Scientist: What surface does this antibody cover on its target, the DUF2200 domain-containing protein from Agarivorans?

Colleague: A largely helical face, with a hydrophobic patch bordered by polar residues and lysines. Nothing here is measured: structures and binding effects are all model predictions.

Scientist: The target sequence is: MKSTQEQDDQIANMVFSKIYPLYLTKVEKKARTSNELNQVISWLTGYSEAVLQKHINGSATFEAFFADATINPNAKLITGKICGYKVEEIDNPITQQVRYLDKLVDELAKGHELKKILRSA

The starting antibody, numbered sequentially along each chain, is: VH: EVKLVESGGGLVQPGGSRKLSCAASGFNFLLSKMAWVRQAPGKGPEWVAFIASYIDLDYYADTVTGRFTISRENAKNTLYLEMSSLRSEDTAMYYCAREDLYPNSPDAFDYWGQGTSVTVSS VL: DVVMTQTPLSLPVSLGDQASISCRSSQSLLGSNGNNYLHWYLQKPGQSPKLLIYKASNRASGVPDRFSGSGSGTDFTLKISRVEAEDLGVYFCSQSLQVPRTFGGGTKLEIK

Structure prediction before any mutation:
């Protein structure tokens, strides 16, 4: 699947702290918790809880948010569709990292076990 | 320039169904949070539903859960509200509204359409 | 749900008067990032609501500086320093801290 430069730029410019409440709403609607959501985000990004809280209360775009992250080396095991896109086929690195997160949040909302969501080799 | 134009309202009998449309232009529709907000005559606005299709999320007010479905067709920049099992208390002006997810946005409904009227009457 | 209570319900004024409208929320609207998620809208007769003030005190684009917002937590005020004919209509407060988003019942600004 192929995205345009404009689409990739627009995703990169979205603000993490505006999306986080939507993620929280999505998972709490299915009786999951903020603690589980934060574990998923920390697993993907390598962020400590303290750094994650700064981003939750901050103004970083996704570009800045992921630029400082240490992406989990098992993120490449995240496959499948989110919003019509196969995450493993996304070429733009920032777009892919955002979609990795979206996919993991979707799995959390669908009731998947946390152990399975947090990929292991 | 941001434009939102609702259509599809009208008179409907109790228990009936109606599908509203909102044509959007002038912004990135896919990456915006879109909502339906209604206003009964002489009353304050009431949020009905929102969709953040970017993360595959829709959410409904308790007053409409199970009867209304919010959806969007991104290729046409169009938001929909499918309403079923309509009641007299659903009589209102229905607005589509936008909340922007980019830097410096107000975290509020910054643009509203002109509205389309739905009257539920026997 | 966060209940939003506006006073007064009707505010008759003469043109050129100062006007003040109060909004009280049933829960604090102060977010952990220090912002108050309280907004003000004006609905002119026959029109849809239009954003005036966001996050308690920030004027939306194109809003004249005679409009100012203040307050924090649960108590908020909208002031109009010199009412003009174009300011007449119904003013609503709204919160965006919690789902569902909720609105006040309105304050009608009208000529004496």
């Amino acid at each position: 699947m192929k995205s345009t430069q404009e689409q990739d730029d627009q995703i990169a410019n979205m603000v993490f702290s505006k999306i986080y409440p939507l993620y929280l709403t999505k998972v709490e609607k299915k009786a999951r918790t903020s603690n589980e959501l934060n574990q998923v985000i920390s697993w993907l990004t390598g962020y400590s809880e303290a750094v994650l809280q700064k981003h939750i209360n901050g103004s970083a775009t996704f570009e800045a948010f992921f630029a400082d992250a240490t992406i989990n080396p098992n993120a490449k095991l995240i496959t499948g569709k989110i919003c019509g896109y196969k995450v493993e086929e996304i070429d733009n690195p920032i777009t892919q990292q955002v979609r990795y997160l979206d996919k993991l949040v979707d799995e959390l909302a669908k009731g998947h076990e946390l152990k399975k969501i947090l990929r292991s080799a | 320039e941001v434009k939102l134009v609702e259509s599809g309202g009208g008179l409907v009998q109790p228990g009936g169904s109606r599908k509203l449309s909102c044509a959007a232009s002038g912004f990135n529709f896919l990456l915006s949070k879109m909502a339906w907000v209604r206003q009964a005559p002489g009353k304050g606005p009431e949020w009905v539903a929102f969709i953040a299709s970017y993360i595959d999320l829709d959410y409904y007010a308790d007053t409409v859960t199970g009867r209304f479905t919010i959806s969007r067709e991104n290729a046409k920049n169009t938001l929909y509200l499918e309403m079923s099992s309509l009641r007299s208390e659903d009589t209102a002006m229905y607005y589509c509204a936008r909340e922007d997810l980019y830097p410096n946005s107000p975290d509020a409904f910054d643009y509203w359409g002109q509205g389309t009227s739905v009257t539920v009457s026997s | 749900d966060v209940v939003m209570t506006q006073t007064p319900l009707s505010l008759p004024v003469s043109l050129g008067d100062q006007a003040s409208i109060s909004c009280r929320s049933s829960q604090s609207l102060l977010g952990s990032n220090g912002n108050n998620y309280l907004h003000w809208y004006l609905q002119k007769p026959g029109q849809s609501p239009k954003l005036l003030i966001y996050k308690a005190s920030n004027r939306a684009s194109g809003v004249p500086d005679r409009f100012s917002g203040s307050g924090s937590g649960t108590d908020f005020t909208l002031k109009i320093s010199r009412v003009e004919a174009e300011d007449l209509g119904v003013y609503f407060c709204s919160q965006s801290l919690q789902v569902p988003r909720t609105f006040g019942g309105g304050t009608k600004l009208e000529i004496k």

Each trial alters the best design so far, the template. With heavy-chain Y54→D and D107→I plus light-chain S32→I, does the antibody hold on as well as before?

Colleague: No, it is predicted to hold less well. In CDR-H2, Y54 lies against target M14, V98, R99 and D102, hydrogen-bonding to the last two; aspartate only grazes target C83. Heavy-chain D107 loses its salt bridge to target K18, light-chain S32 loses its hydrogen bond to target N57, and the antibody docks differently.

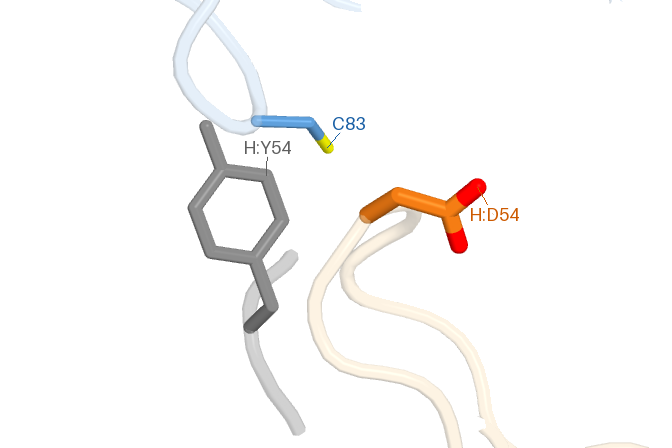
Heavy-chain Y54→D near target C83, with the old binder laid onto the new pose; old side chains are gray, new ones orange and target residues blue. Dashes in these pictures mark polar contacts in a single prediction; the description keeps to bonds found in a majority of the models.

Scientist: Which direction does binding move with heavy-chain L31→F and D100→K plus light-chain S32→G?

Colleague: Sharply downward, in the prediction. No reliable pose emerges. Heavy-chain L31 normally rests on target Q10 and I11, and D100 skirts target K18. A lysine there might repel K18, but the swaps can't be separated.

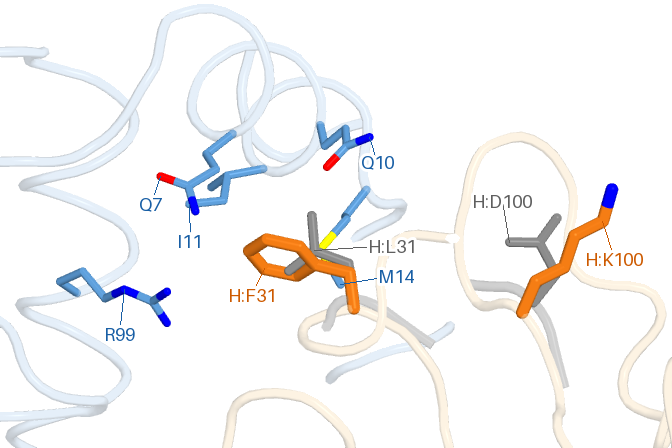
Heavy-chain L31→F and D100→K, with target Q10, I11 and M14.

Scientist: If heavy-chain D56→S and D58→E were made, would binding suffer?

Colleague: Yes, predicted binding suffers. Serine removes a negative charge near target D106, which sounds helpful. However, E58 keeps only the backbone hydrogen bond to target K29, losing the salt bridge, perhaps because the longer side chain misplaces its charge.

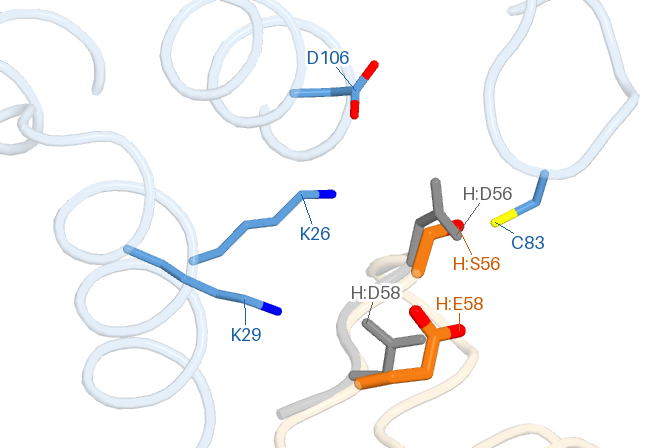
Heavy-chain D56→S and D58→E, with target K26, K29 and D106.

Scientist: Compared with the template, do heavy-chain Y54→F, D58→K and D107→T improve binding?

Colleague: No, computed binding declines steeply, and the docking is uncertain. The swaps remove the tyrosine hydroxyl and both acids that pair with target K18 and K29. Placing a lysine opposite K29 may compound the loss.

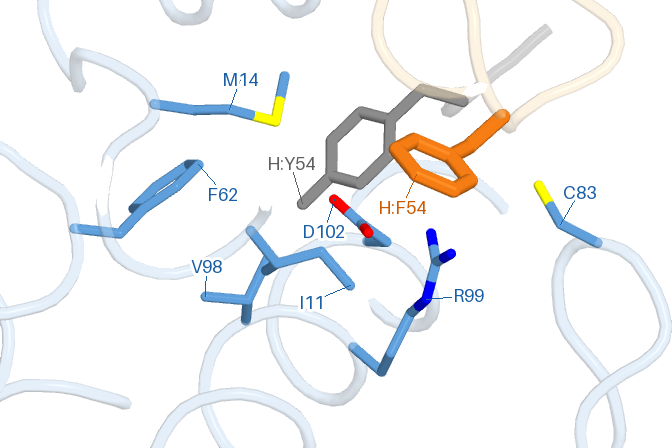
Heavy-chain Y54→F laid onto the earlier pose, with target M14, R99 and D102.

Scientist: Would heavy-chain Y54→I and D58→E strengthen the grip?

Colleague: No, the modelled grip weakens greatly. Both positions contact the target in the template, but with no dependable pose I can't say which swap is responsible.

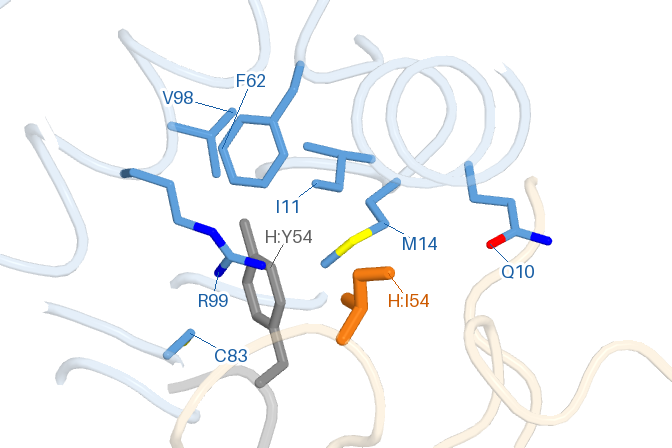
Heavy-chain Y54→I, with target M14, V98 and R99.

Scientist: Should I expect a boost from heavy-chain L101→I and S105→A plus light-chain N33→R?

Colleague: No, expect a large decline, with no settled pose. In CDR-H3, L101 nestles against target M14, I19 and L22, and branching nearer the backbone may spoil that fit. Alanine also lacks the hydroxyl that S105 offers target K18, while arginine adds bulk and charge beside target N57.

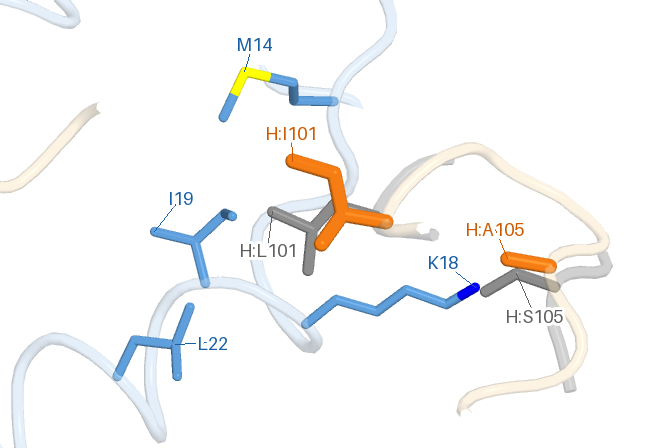
Heavy-chain L101→I and S105→A, with target M14, K18, I19 and L22.

Scientist: Does the heavy-chain L31→Y variant hold on as well as before?

Colleague: Yes, and it is predicted to hold even better. This CDR-H1 residue keeps target Q10 and I11 and now reaches M14, so the larger ring probably covers more hydrophobic surface. Heavy-chain Y102 gains a hydrogen bond to the backbone of target Q10, though heavy-chain Y59 slips off target K29. This becomes the template.

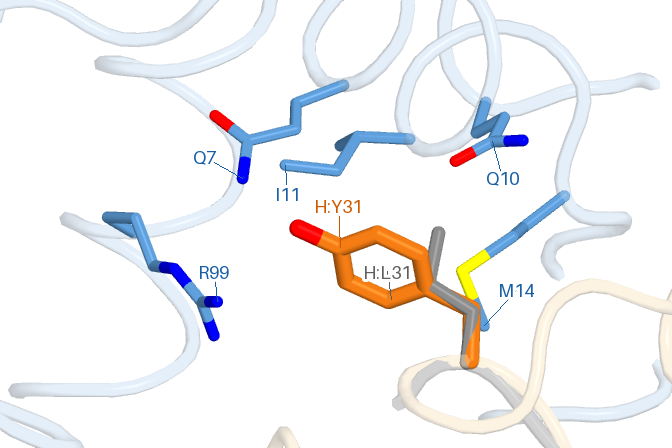
Heavy-chain L31→Y, with target Q10, I11 and M14.

Scientist: Which way does binding move with heavy-chain D100→S and Y102→F?

Colleague: Upward, the model predicts, and both carry forward. F102 still lies on target Q10, N13 and M14 without that new hydrogen bond, so the hydroxyl seems dispensable. Position 100 remains at the fringe of target K18, and heavy-chain L101 loses touch with target M14. These contacts don't explain the gain.

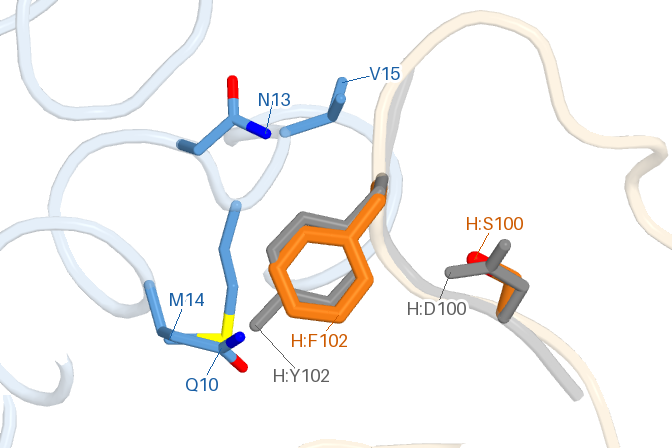
Heavy-chain Y102→F and D100→S, with target Q10, N13, M14 and V15.

Scientist: Would binding suffer from light-chain S32→G alone?

Colleague: Yes, badly, according to the prediction. The CDR-L1 serine's hydrogen bond to target N57 disappears, and the antibody adopts another pose, with the glycine bonding backbone to backbone with target K29. The serine may help position this particular template.

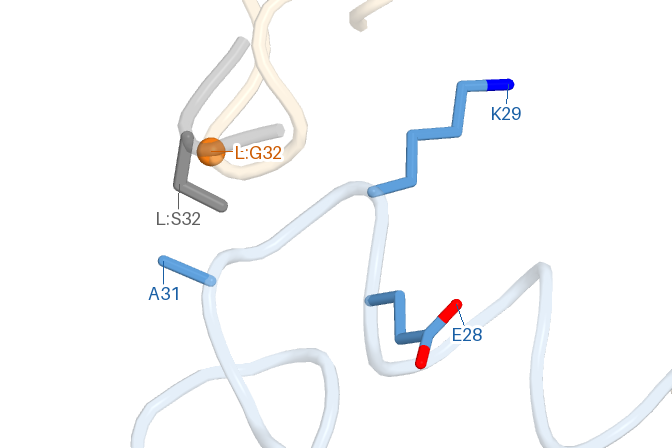
Light-chain S32→G, with the old binder laid onto the new pose beside target E28, K29 and A31.

Scientist: Do heavy-chain L30→Y and light-chain V99→L improve on the template?

Colleague: No, predicted binding is on a par. Neither original residue makes steady contact. The tyrosine brushes target C83 and R99 and the leucine brushes target T25, while heavy-chain Y54 gains contact with target R99. These additions seem too marginal to matter, and the template stays.

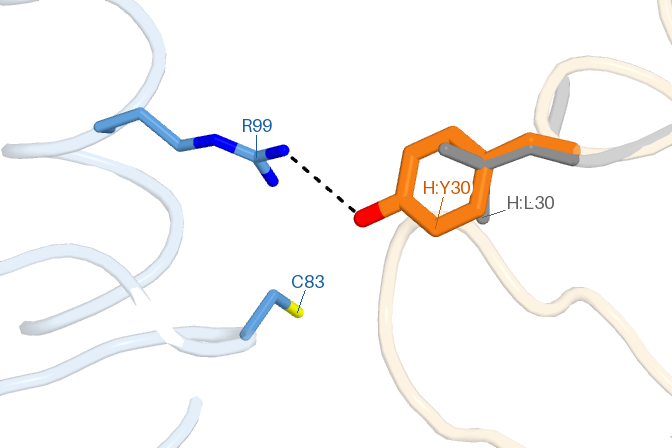
Heavy-chain L30→Y, with target C83 and R99.

Scientist: Would heavy-chain Y31→L and Y54→E strengthen the grip?

Colleague: No, the computed grip is far weaker, with no trustworthy pose. Reverting position 31 undoes an earlier gain. In this template Y54 sits against target M14 and I19, probably an unwelcoming place for a charge.

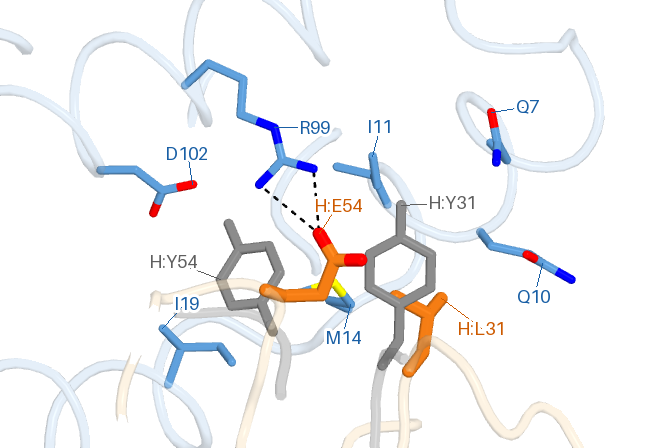
Heavy-chain Y54→E and Y31→L, with target I11, M14 and I19.

Scientist: Should I expect a boost from heavy-chain Y54→I with light-chain S32→G and P100→S?

Colleague: Yes, a boost is predicted, and all three enter the template. Heavy-chain I54 keeps a hydrophobic contact with target M14 and makes a backbone hydrogen bond to target R99, while heavy-chain L101 regains M14. Light-chain G32 just skims target N57, and light-chain position 100 makes no steady contact before or after. Two of these swaps appeared in designs that fared far worse, so their effects seem to depend on the surrounding sequence. None can take the credit alone.

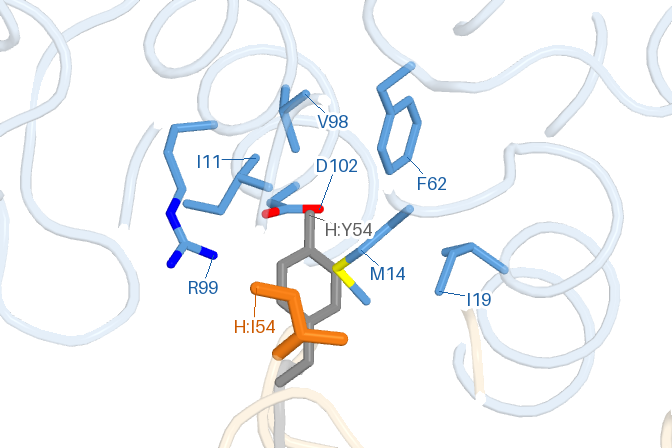
Heavy-chain Y54→I, with target M14, I19 and R99.

Scientist: With heavy-chain S32→D plus light-chain V99→L and R101→P, does it hold on as well?

Colleague: Yes, about as well in the model, so the template stays. Light-chain L99 settles onto target P21 and T25, which valine only grazes, and the other two positions stay clear of the target. Heavy-chain L101 picks up target K18, but heavy-chain N28 loses target Q10 and Y31 loses target I11. The gains and losses may cancel.

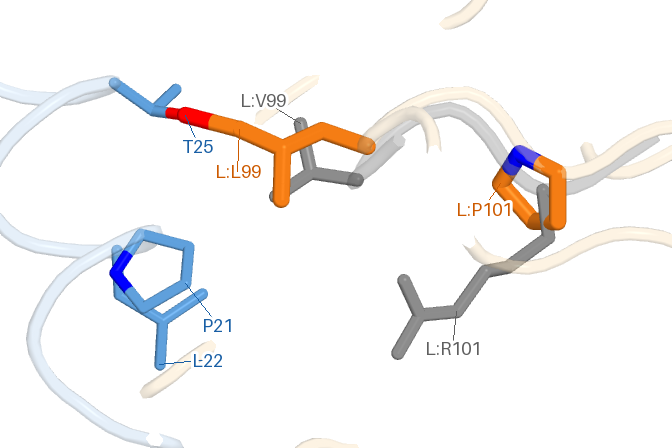
Light-chain V99→L and R101→P, with target P21, L22 and T25.

Scientist: Which direction does binding take with heavy-chain L101→T?

Colleague: Far downward, as predicted, with no convincing pose. Leucine covers target M14 and I19 while its backbone bonds to that of target V15. The shorter, more polar threonine probably can't fill that hydrophobic spot.

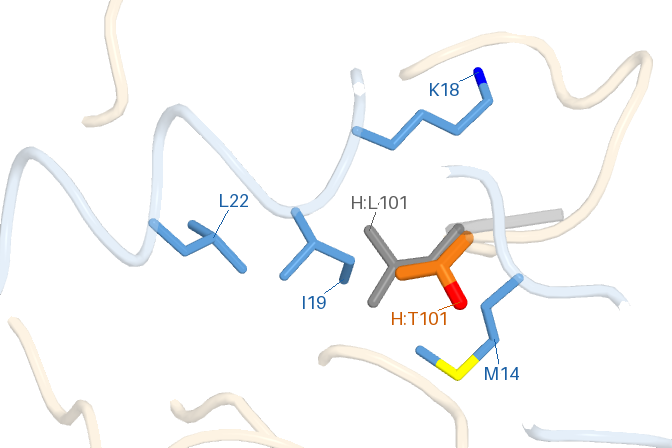
Heavy-chain L101→T, with target M14, K18, I19 and L22.

Scientist: If heavy-chain L101→W were made, would binding suffer?

Colleague: Yes, predicted binding suffers greatly. Tryptophan keeps leucine's contacts and adds target K18 and L22. However, heavy-chain Y31 loses target M14 and heavy-chain K33 loses target L22, suggesting that the bulky ring crowds out its neighbours.

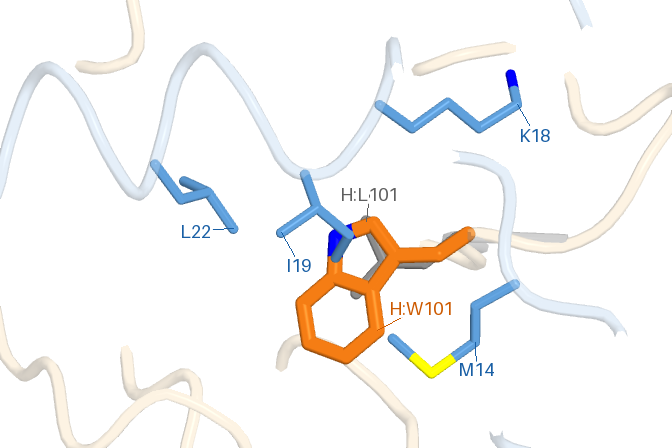
Heavy-chain L101→W, with target M14, K18, I19 and L22.

Scientist: Which design comes out best overall?

Colleague: The one carrying heavy-chain L31→Y, Y54→I, D100→S and Y102→F with light-chain S32→G and P100→S. Its interface is confidently modelled, and its predicted binding is far better than at the start.

Its sequence is: VH: EVKLVESGGGLVQPGGSRKLSCAASGFNFLYSKMAWVRQAPGKGPEWVAFIASIIDLDYYADTVTGRFTISRENAKNTLYLEMSSLRSEDTAMYYCARESLFPNSPDAFDYWGQGTSVTVSS VL: DVVMTQTPLSLPVSLGDQASISCRSSQSLLGGNGNNYLHWYLQKPGQSPKLLIYKASNRASGVPDRFSGSGSGTDFTLKISRVEAEDLGVYFCSQSLQVSRTFGGGTKLEIK

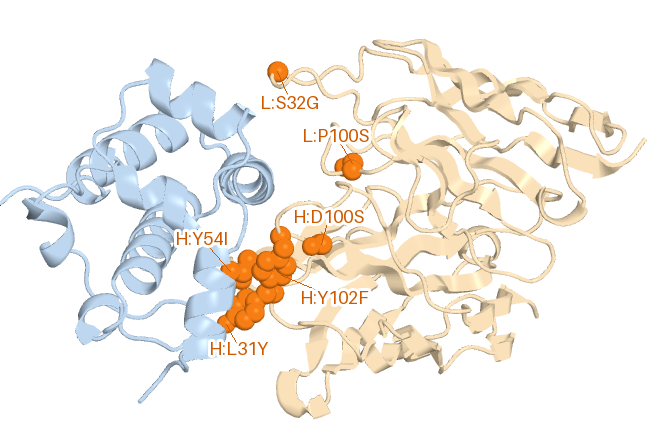
The final complex, with the target pale blue, the binder pale orange and side chains that differ from the start as orange spheres.

Scientist: So what does this target want from a binder?

Colleague: The predictions favor well-fitted hydrophobic cover around target M14, I19 and L22. On the heavy chain, that means tyrosine at 31, an aromatic ring at 102, and leucine at 101, where smaller, bulkier and differently branched replacements all appear in much poorer designs. Position 54 takes tyrosine or, in suitable company, isoleucine. Heavy-chain F50, I55 and L57 cover target L22, though no trial varies them.

At the edges, they favor keeping heavy-chain S105 and D107 facing target K18, and heavy-chain D58 beside target K29, although D58 ends up with only its backbone bond, and these three were changed only alongside other swaps. They argue against acids at heavy-chain 54 and lysines facing the target's lysines, again on evidence from combined swaps. Extra contacts bring no predicted benefit here when they are glancing or cost neighbouring residues their hold.